The target is a DUF2750 domain-containing protein from Alteromonadales.

Target sequence: MSLGSQISAFCKDVKKHQEVWLIEFEEDQFLEWIEEDGTRVLPIWSTESRVERTLQRLDQFGNGTPCGFTFDSFVEEWLPELKEAGIKLGPNWAGDNLTGTTLFPDELIGRIERC

Starting minibinder sequence: QIFRKRENKASEGSKKKFKSEEELKKEMEELVGQSSFLRQLAERHLSPEEIEEVFQEVFLEVVRRAAEGKPVSSHKLFQLLRRKLKEKIAQ

Structure prediction before any mutation:
Amino acid sequence: MSLGSQISAFCKDVKKHQEVWLIEFEEDQFLEWIEEDGTRVLPIWSTESRVERTLQRLDQFGNGTPCGFTFDSFVEEWLPELKEAGIKLGPNWAGDNLTGTTLFPDELIGRIERC
Amino acid sequence: QIFRKRENKASEGSKKKFKSEEELKKEMEELVGQSSFLRQLAERHLSPEEIEEVFQEVFLEVVRRAAEGKPVSSHKLFQLLRRKLKEKIAQ
Repeated sequence: MSLGSQISAFCKDVKKHQEVWLIEFEEDQFLEWIEEDGTRVLPIWSTESRVERTLQRLDQFGNGTPCGFTFDSFVEEWLPELKEAGIKLGPNWAGDNLTGTTLFPDELIGRIERC
Repeated sequence: QIFRKRENKASEGSKKKFKSEEELKKEMEELVGQSSFLRQLAERHLSPEEIEEVFQEVFLEVVRRAAEGKPVSSHKLFQLLRRKLKEKIAQ
């Protein structure tokens, strides 16, 4: 799957379903990626089934569960804190190595608007 | 490249807005109306009466968590709804 198609699918799904999903392990503990330069990235998915497939594929996340938001509540309640902390987003990462693109929150919002 | 569990603070913009059963029910109806996932889960599998039963069960859980000092944020309400809907469907 190309990296551009991950973002494209994310945008299409969000406009259709109005959801954002994370992987949660313990109450308020979420899957996070740390880039080599220390940048924090929050992987997010546009559908619950994408999270379930990820959890089934990657045994290392065996105690993780899908954690859903409406898109509006994610934007209103989470995004300001993520922006202040400099945390980037990783939409619809997939595969054995959970690969994908990272974007700043405002960049992802702009992509969704143009979708 | 390293994935690790991290404690992350939920958005505080979801301060406890649920003061009563009626207010919480309205919020749950809004979630079901906004989310394709919750709407399909509920409306494809459950009668309106069964959905009301789920809302009552979620409300009781919210009360229990409040008594334990664990207030329910917006994303936790979504999670509770998802779980209780799935449980009701499985019965």

Every structure and every effect on binding here is a computer prediction, not a measurement.

Q: Do the binder mutations K5I, K17A and S36G together raise binding?

A: They don't; they lower predicted binding. I5 keeps target F25 and adds Q29, while position 17 has no lasting contact either way. G36 retains its backbone hydrogen bonds but loses serine's hold on target H17, the likeliest cost.

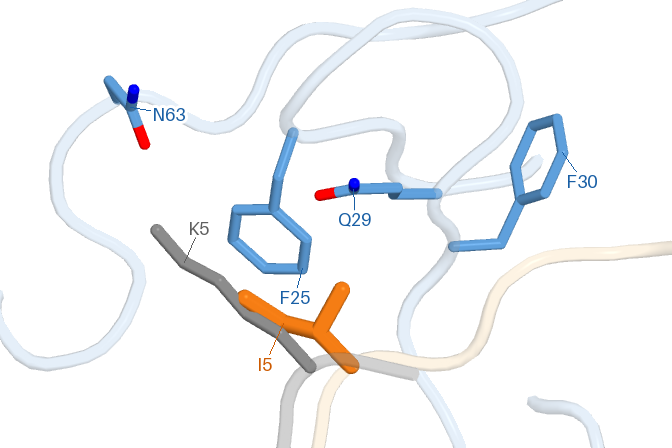
K5I near target F25, Q29 and F30, with the old side chain gray, the new one orange and target residues blue. Here and below, any dashes link polar atoms that lie close in one sampled model; the text goes by what most predictions agree on, which may be fewer bonds.

Q: Does binding get worse or better with F3W, K5L and R6Q?

A: Most likely neither, by the prediction. The larger W3 ring reaches further, to target W33, P43, W93 and L98, and L5 still lies against target F25. Q6 gives up the salt bridge to target E32, so gains and losses may cancel. The starting sequence remains the working design.

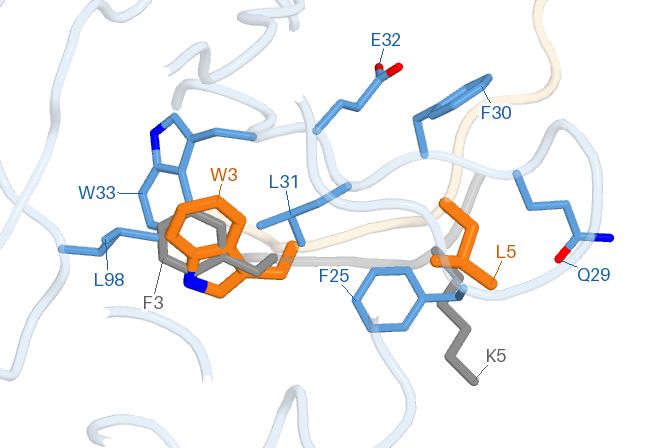
F3W and K5L near target F25, L31, W33 and L98.

Q: Is the I2Y, L38R, S74Q version a better binder than the working design?

A: No, it is predicted to be poorer. Beforehand, I2 pairs its backbone with target I34, L38 grazes target E19, and S74 grazes target S73 and E77. The variant cannot be placed reliably, so contacts offer no explanation.

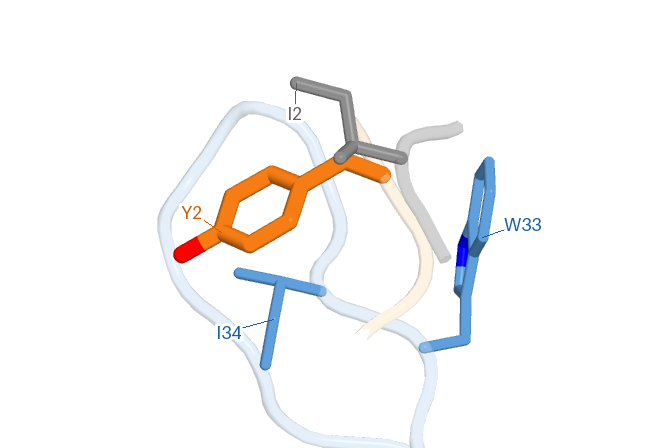
I2Y near target W33 and I34.

Q: What happens when the binder carries F3V, N8Q and R65A?

A: Predicted binding deteriorates. The small V3 touches target F25 instead of L31 and F61, Q8 loses the backbone bond to target D28, and A65 cannot form the salt bridge to target E27. Any of these could contribute.

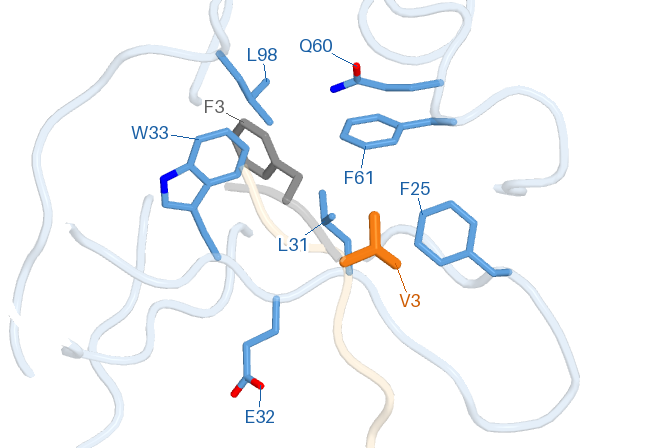
F3V near target F25, L31 and F61.

Q: Do S35A, S36F and A66G raise binding?

A: They don't; computed binding falls. A35 lacks the hydroxyl that bonded to target E19, and bulky F36 shifts from target H17 and E19 to Q18. Neighbouring binder F37 also leaves target E19, W21 and E48, suggesting that this whole segment is displaced. Position 66 makes no lasting contact.

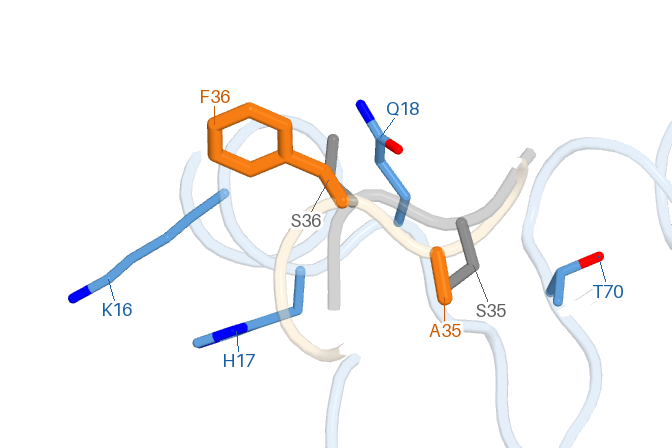
S36F and S35A near target H17, Q18 and T70, with the old binder overlaid on the new pose.

Q: Does binding get worse or better with S36G alone?

A: Worse, the prediction says. The backbone bonds to target H17 and E19 survive, but the serine side chain's hydrogen bond and packing with H17 disappear. That small polar contact appears to matter, and glycine may also loosen the helix.

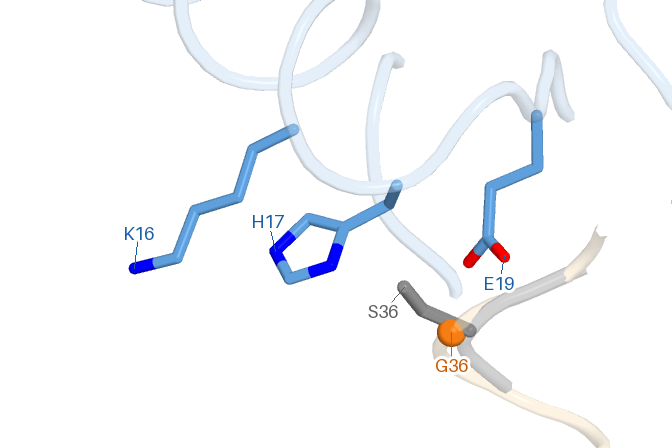
S36G near target K16, H17 and E19.

Q: Does the K5A, N8G, S36G version bind better than the working design?

A: No, it is expected to bind less well. It strips side chains that rested on target F25, F30 and H17, respectively. Its bound position is uncertain, and S36G is already harmful alone, so the other two cannot be judged.

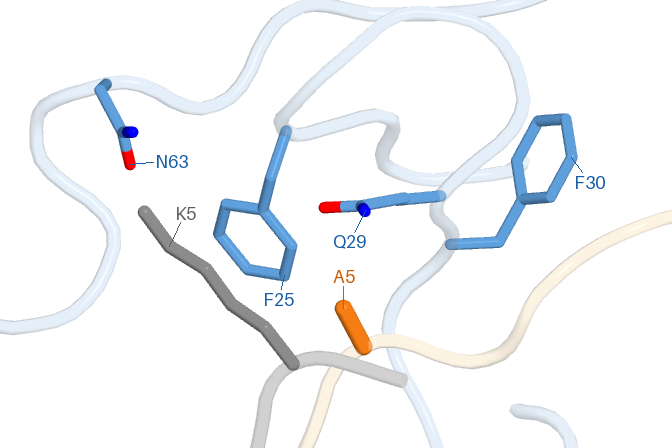
K5A near target F25, Q29 and F30.

Q: What happens to binding with F78V?

A: It deteriorates sharply in the prediction. Binder F78 lies across target W21, G68, F69 and T70. No trustworthy pose emerges for the variant, but short, branched valine probably cannot cover that surface, and it suits a helix less well.

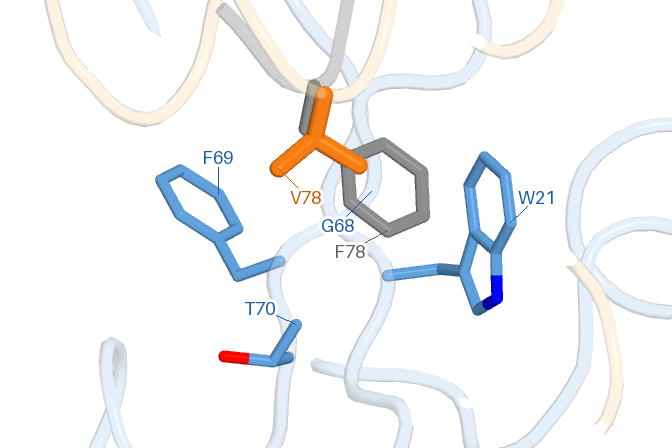
F78V near target W21, G68, F69 and T70.

Q: Does S14T raise binding?

A: It doesn't; predicted binding is flat. Neither serine nor threonine holds a contact from this spot in the first helix. A hydrogen bond appears between binder S74 and target E77 without evident benefit, and the mutation is not kept.

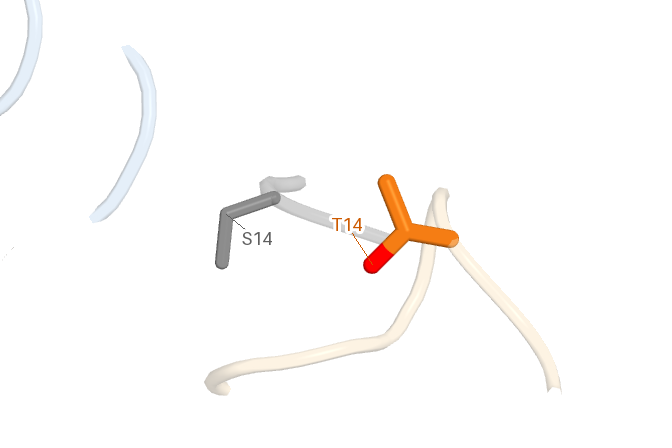
S14T, with the old binder overlaid on the new pose and no target residue close enough to draw.

Q: Is binding worse or better with F3W, E7S and S74H?

A: Most likely neither, as modelled, so the working design stands. W3 again spreads onto target W33, P43, W93 and L98, while positions 7 and 74 stay marginal. Binder S36 loses its backbone bond to target H17. Tryptophan looks tolerated, but extra contact need not mean improvement.

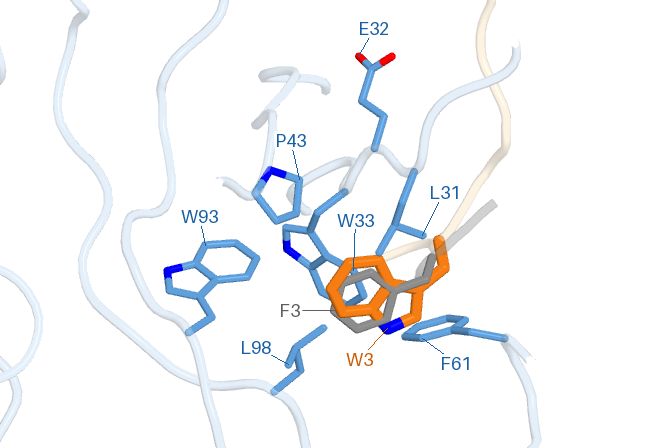
F3W near target W33, P43, F61, W93 and L98.

Q: Is the E7S, Q34S, R65Y version a better binder than the working design?

A: No, it is computed to be poorer. Positions 7 and 34 only brush the target before and after. Y65 forfeits the salt bridge to target E27, a plausible cause, although binder F78 also slips off target F69 and binder S36 loses its backbone bond to target H17.

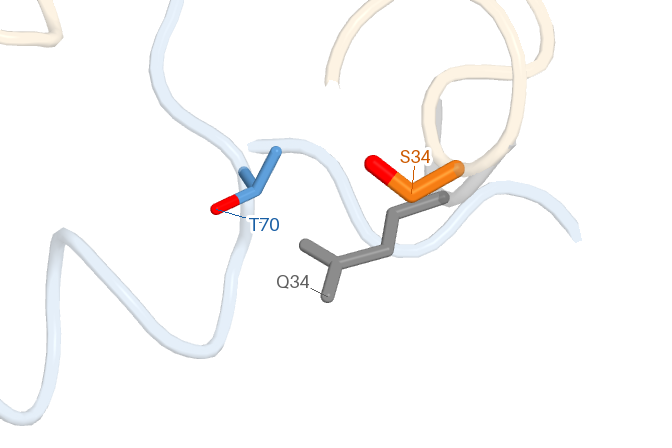
Q34S near target T70.

Q: What happens when the binder carries K5R, S35I and F78M?

A: Predicted binding drops steeply, with no dependable pose. The original residues pack against target F25, bond to target E19 and cover the target's W21 patch, respectively. Given F78V, losing the aromatic ring is a reasonable suspect, but this step does not isolate it.

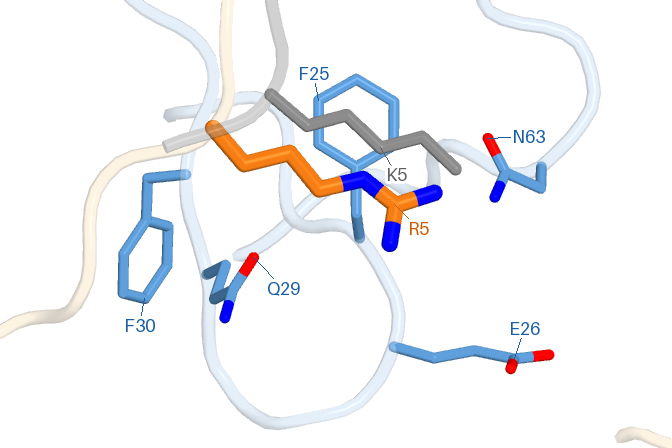
K5R near target F25, E26 and Q29.

Q: Do N8D, L31E and K76E raise binding?

A: They don't; they greatly lower predicted binding. Originally, N8 bonds to the backbone of target D28, L31 skims target T70, and K76 forms a salt bridge with target E24. The new pose is unresolved, but added negative charge near the target's acidic E24, E27 and D28 is probably repelled.

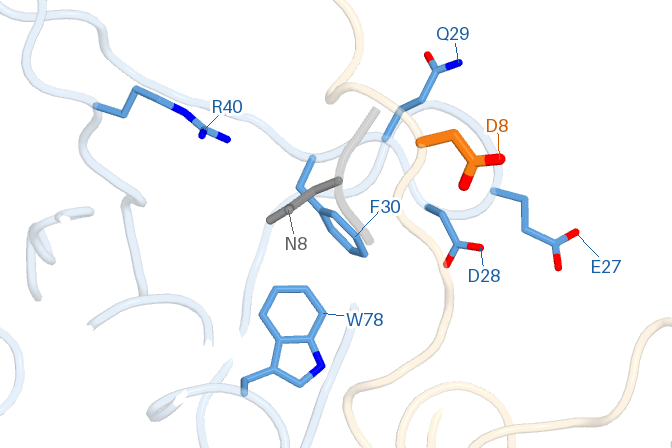
N8D near target E27, D28 and F30, with the variant overlaid on the earlier design's pose.

Q: Does binding get worse or better with R6Y, S11A and K76R?

A: Much better, by the prediction, and this becomes the working design. R76 forms salt bridges with target E24, E27 and D28, where lysine bridged only to E24; arginine's broad charged group suits such a cluster. Y6 trades a salt bridge to target E32 and a like charge beside target R40 for packing on target F30, W78 and I87. A11 drops faint contacts with target E77 and E81. This step alone cannot divide the credit.

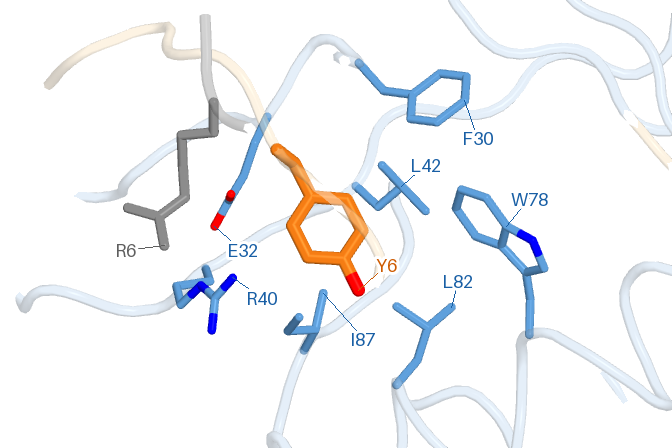
R6Y near target F30, E32, R40, W78 and I87.

Q: Does adding K5I, F18Y and S74K make a better binder than the new working design?

A: No, they are predicted to be on par, and the mutations are dropped. I5 touches target F25 and Q29 just as lysine does, and position 18 stays out of contact. K74 exchanges a hydrogen bond to target E77 for packing on target S73.

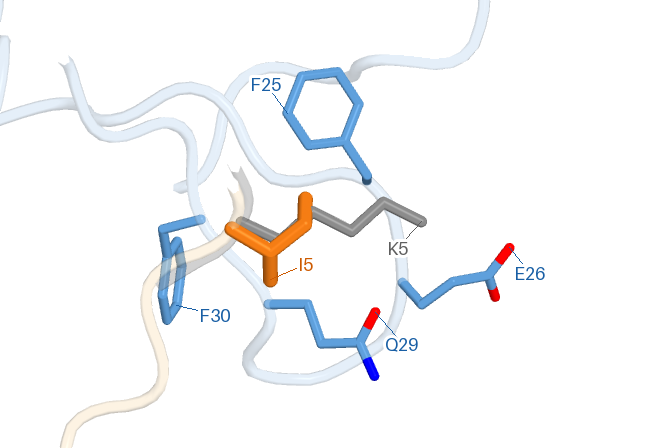
K5I near target F25, Q29 and F30.

Q: What happens to binding with Y6R, which restores the original residue?

A: Predicted binding improves, and the reversal is carried forward. R6 keeps the backbone pairing with target F30 but loses tyrosine's packing on target F30, W78 and I87, and again sits near positive target R40. Those changes do not explain the gain; new contacts from binder E7, A10 and A11 to target R40, W78 and D28 might. The earlier jump therefore seems to come from S11A, K76R or both.

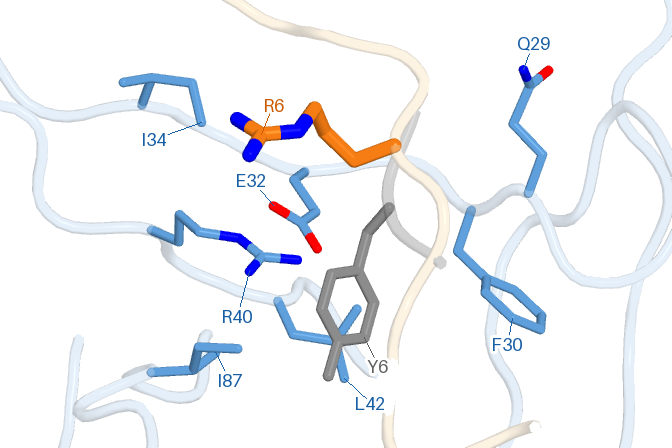
Y6R near target F30, E32, R40 and I87.

Q: Do R6A, A10S and H75I raise binding?

A: They don't; modelled binding is far weaker. A6 no longer reaches target R40, and S10 loses target E81. I75 cannot make histidine's hydrogen bond to target D28, and shifts from target C67 and W78 toward S73 and E77. The damage may be shared.

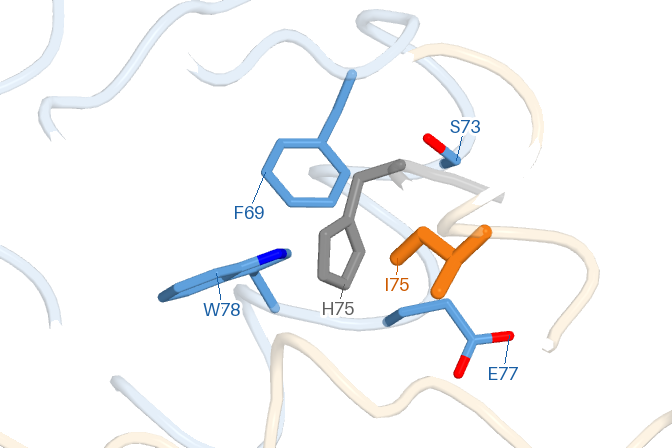
H75I near target F69, S73, E77 and W78, with the old binder overlaid on the new pose.

Q: Is binding worse or better with A11G?

A: Most likely neither, as computed, so A11 stays. Glycine replaces packing on target D28 with a backbone hydrogen bond to target E81, and nearby contacts reshuffle. The alanine methyl group appears dispensable.

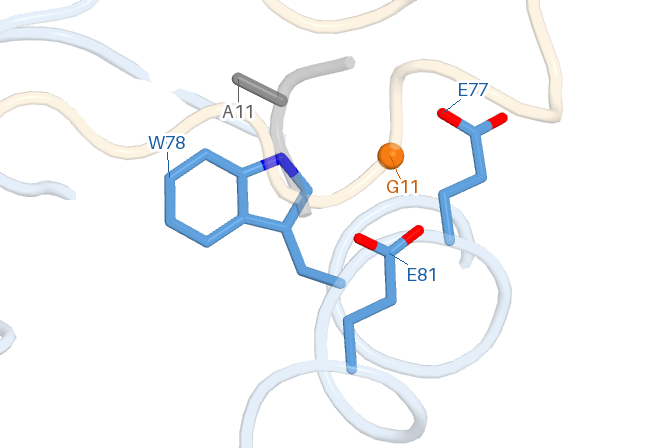
A11G near target E77, W78 and E81, with the old binder overlaid on the new pose.

Q: Is the F3Y, A11S, F37L version a better binder than the working design?

A: No, it is predicted to be far poorer. Y3 loses target W33, W93 and L98, perhaps because its hydroxyl fits badly in that hydrophobic patch. S11 moves from target D28 to W78, and L37 keeps target W21 but loses E48. No single mutation can be blamed.

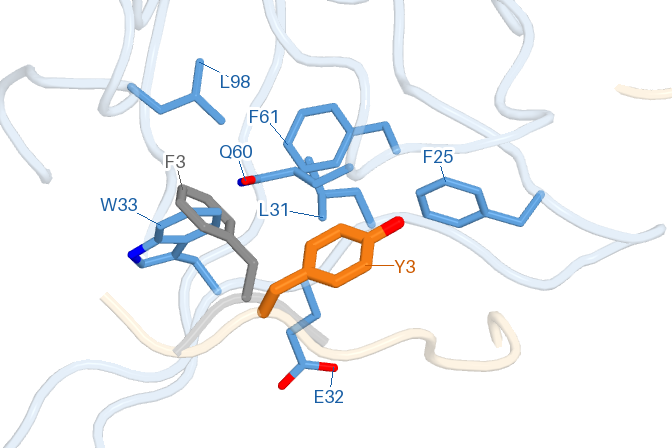
F3Y near target F25, L31, W33, F61 and L98.

The best design overall differs from the start by S11A and K76R, and is predicted to bind far better, with a confidently modelled interface.

Final sequence: QIFRKRENKAAEGSKKKFKSEEELKKEMEELVGQSSFLRQLAERHLSPEEIEEVFQEVFLEVVRRAAEGKPVSSHRLFQLLRRKLKEKIAQ

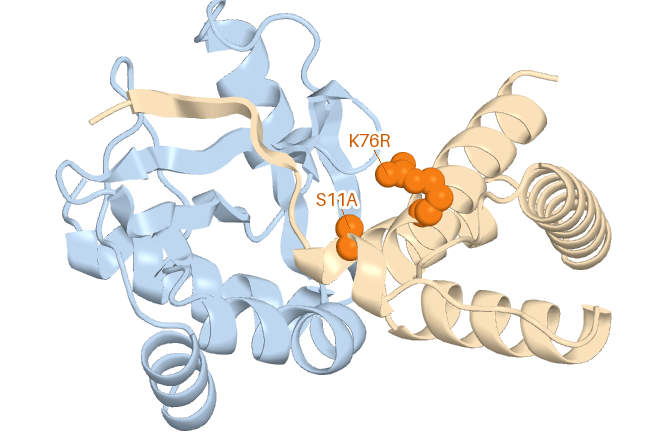
The final complex, with the target pale blue, the binder pale orange and the S11A and K76R side chains as orange spheres.

Q: What does this target want from a binder?

A: The predictions favor positive charge facing the target's acidic E24, E27 and D28, supplied by binder R76 and R65, although R76's benefit is never separated from S11A. They also favor F78 across the target's W21 patch, S36 against target H17, and arginine over tyrosine at binder position 6, each supported by a single mutation.

The binder's first strand pairs with the backbone of target F30, E32 and I34, and position 3 appears to suit phenylalanine or tryptophan. Combined mutations suggest, less firmly, keeping hydrogen-bonding S35 and H75 and aromatic F37 on the binder. The predictions argue against shrinking position 78, putting glycine at 36, or adding acidic residues near the target's acidic cluster.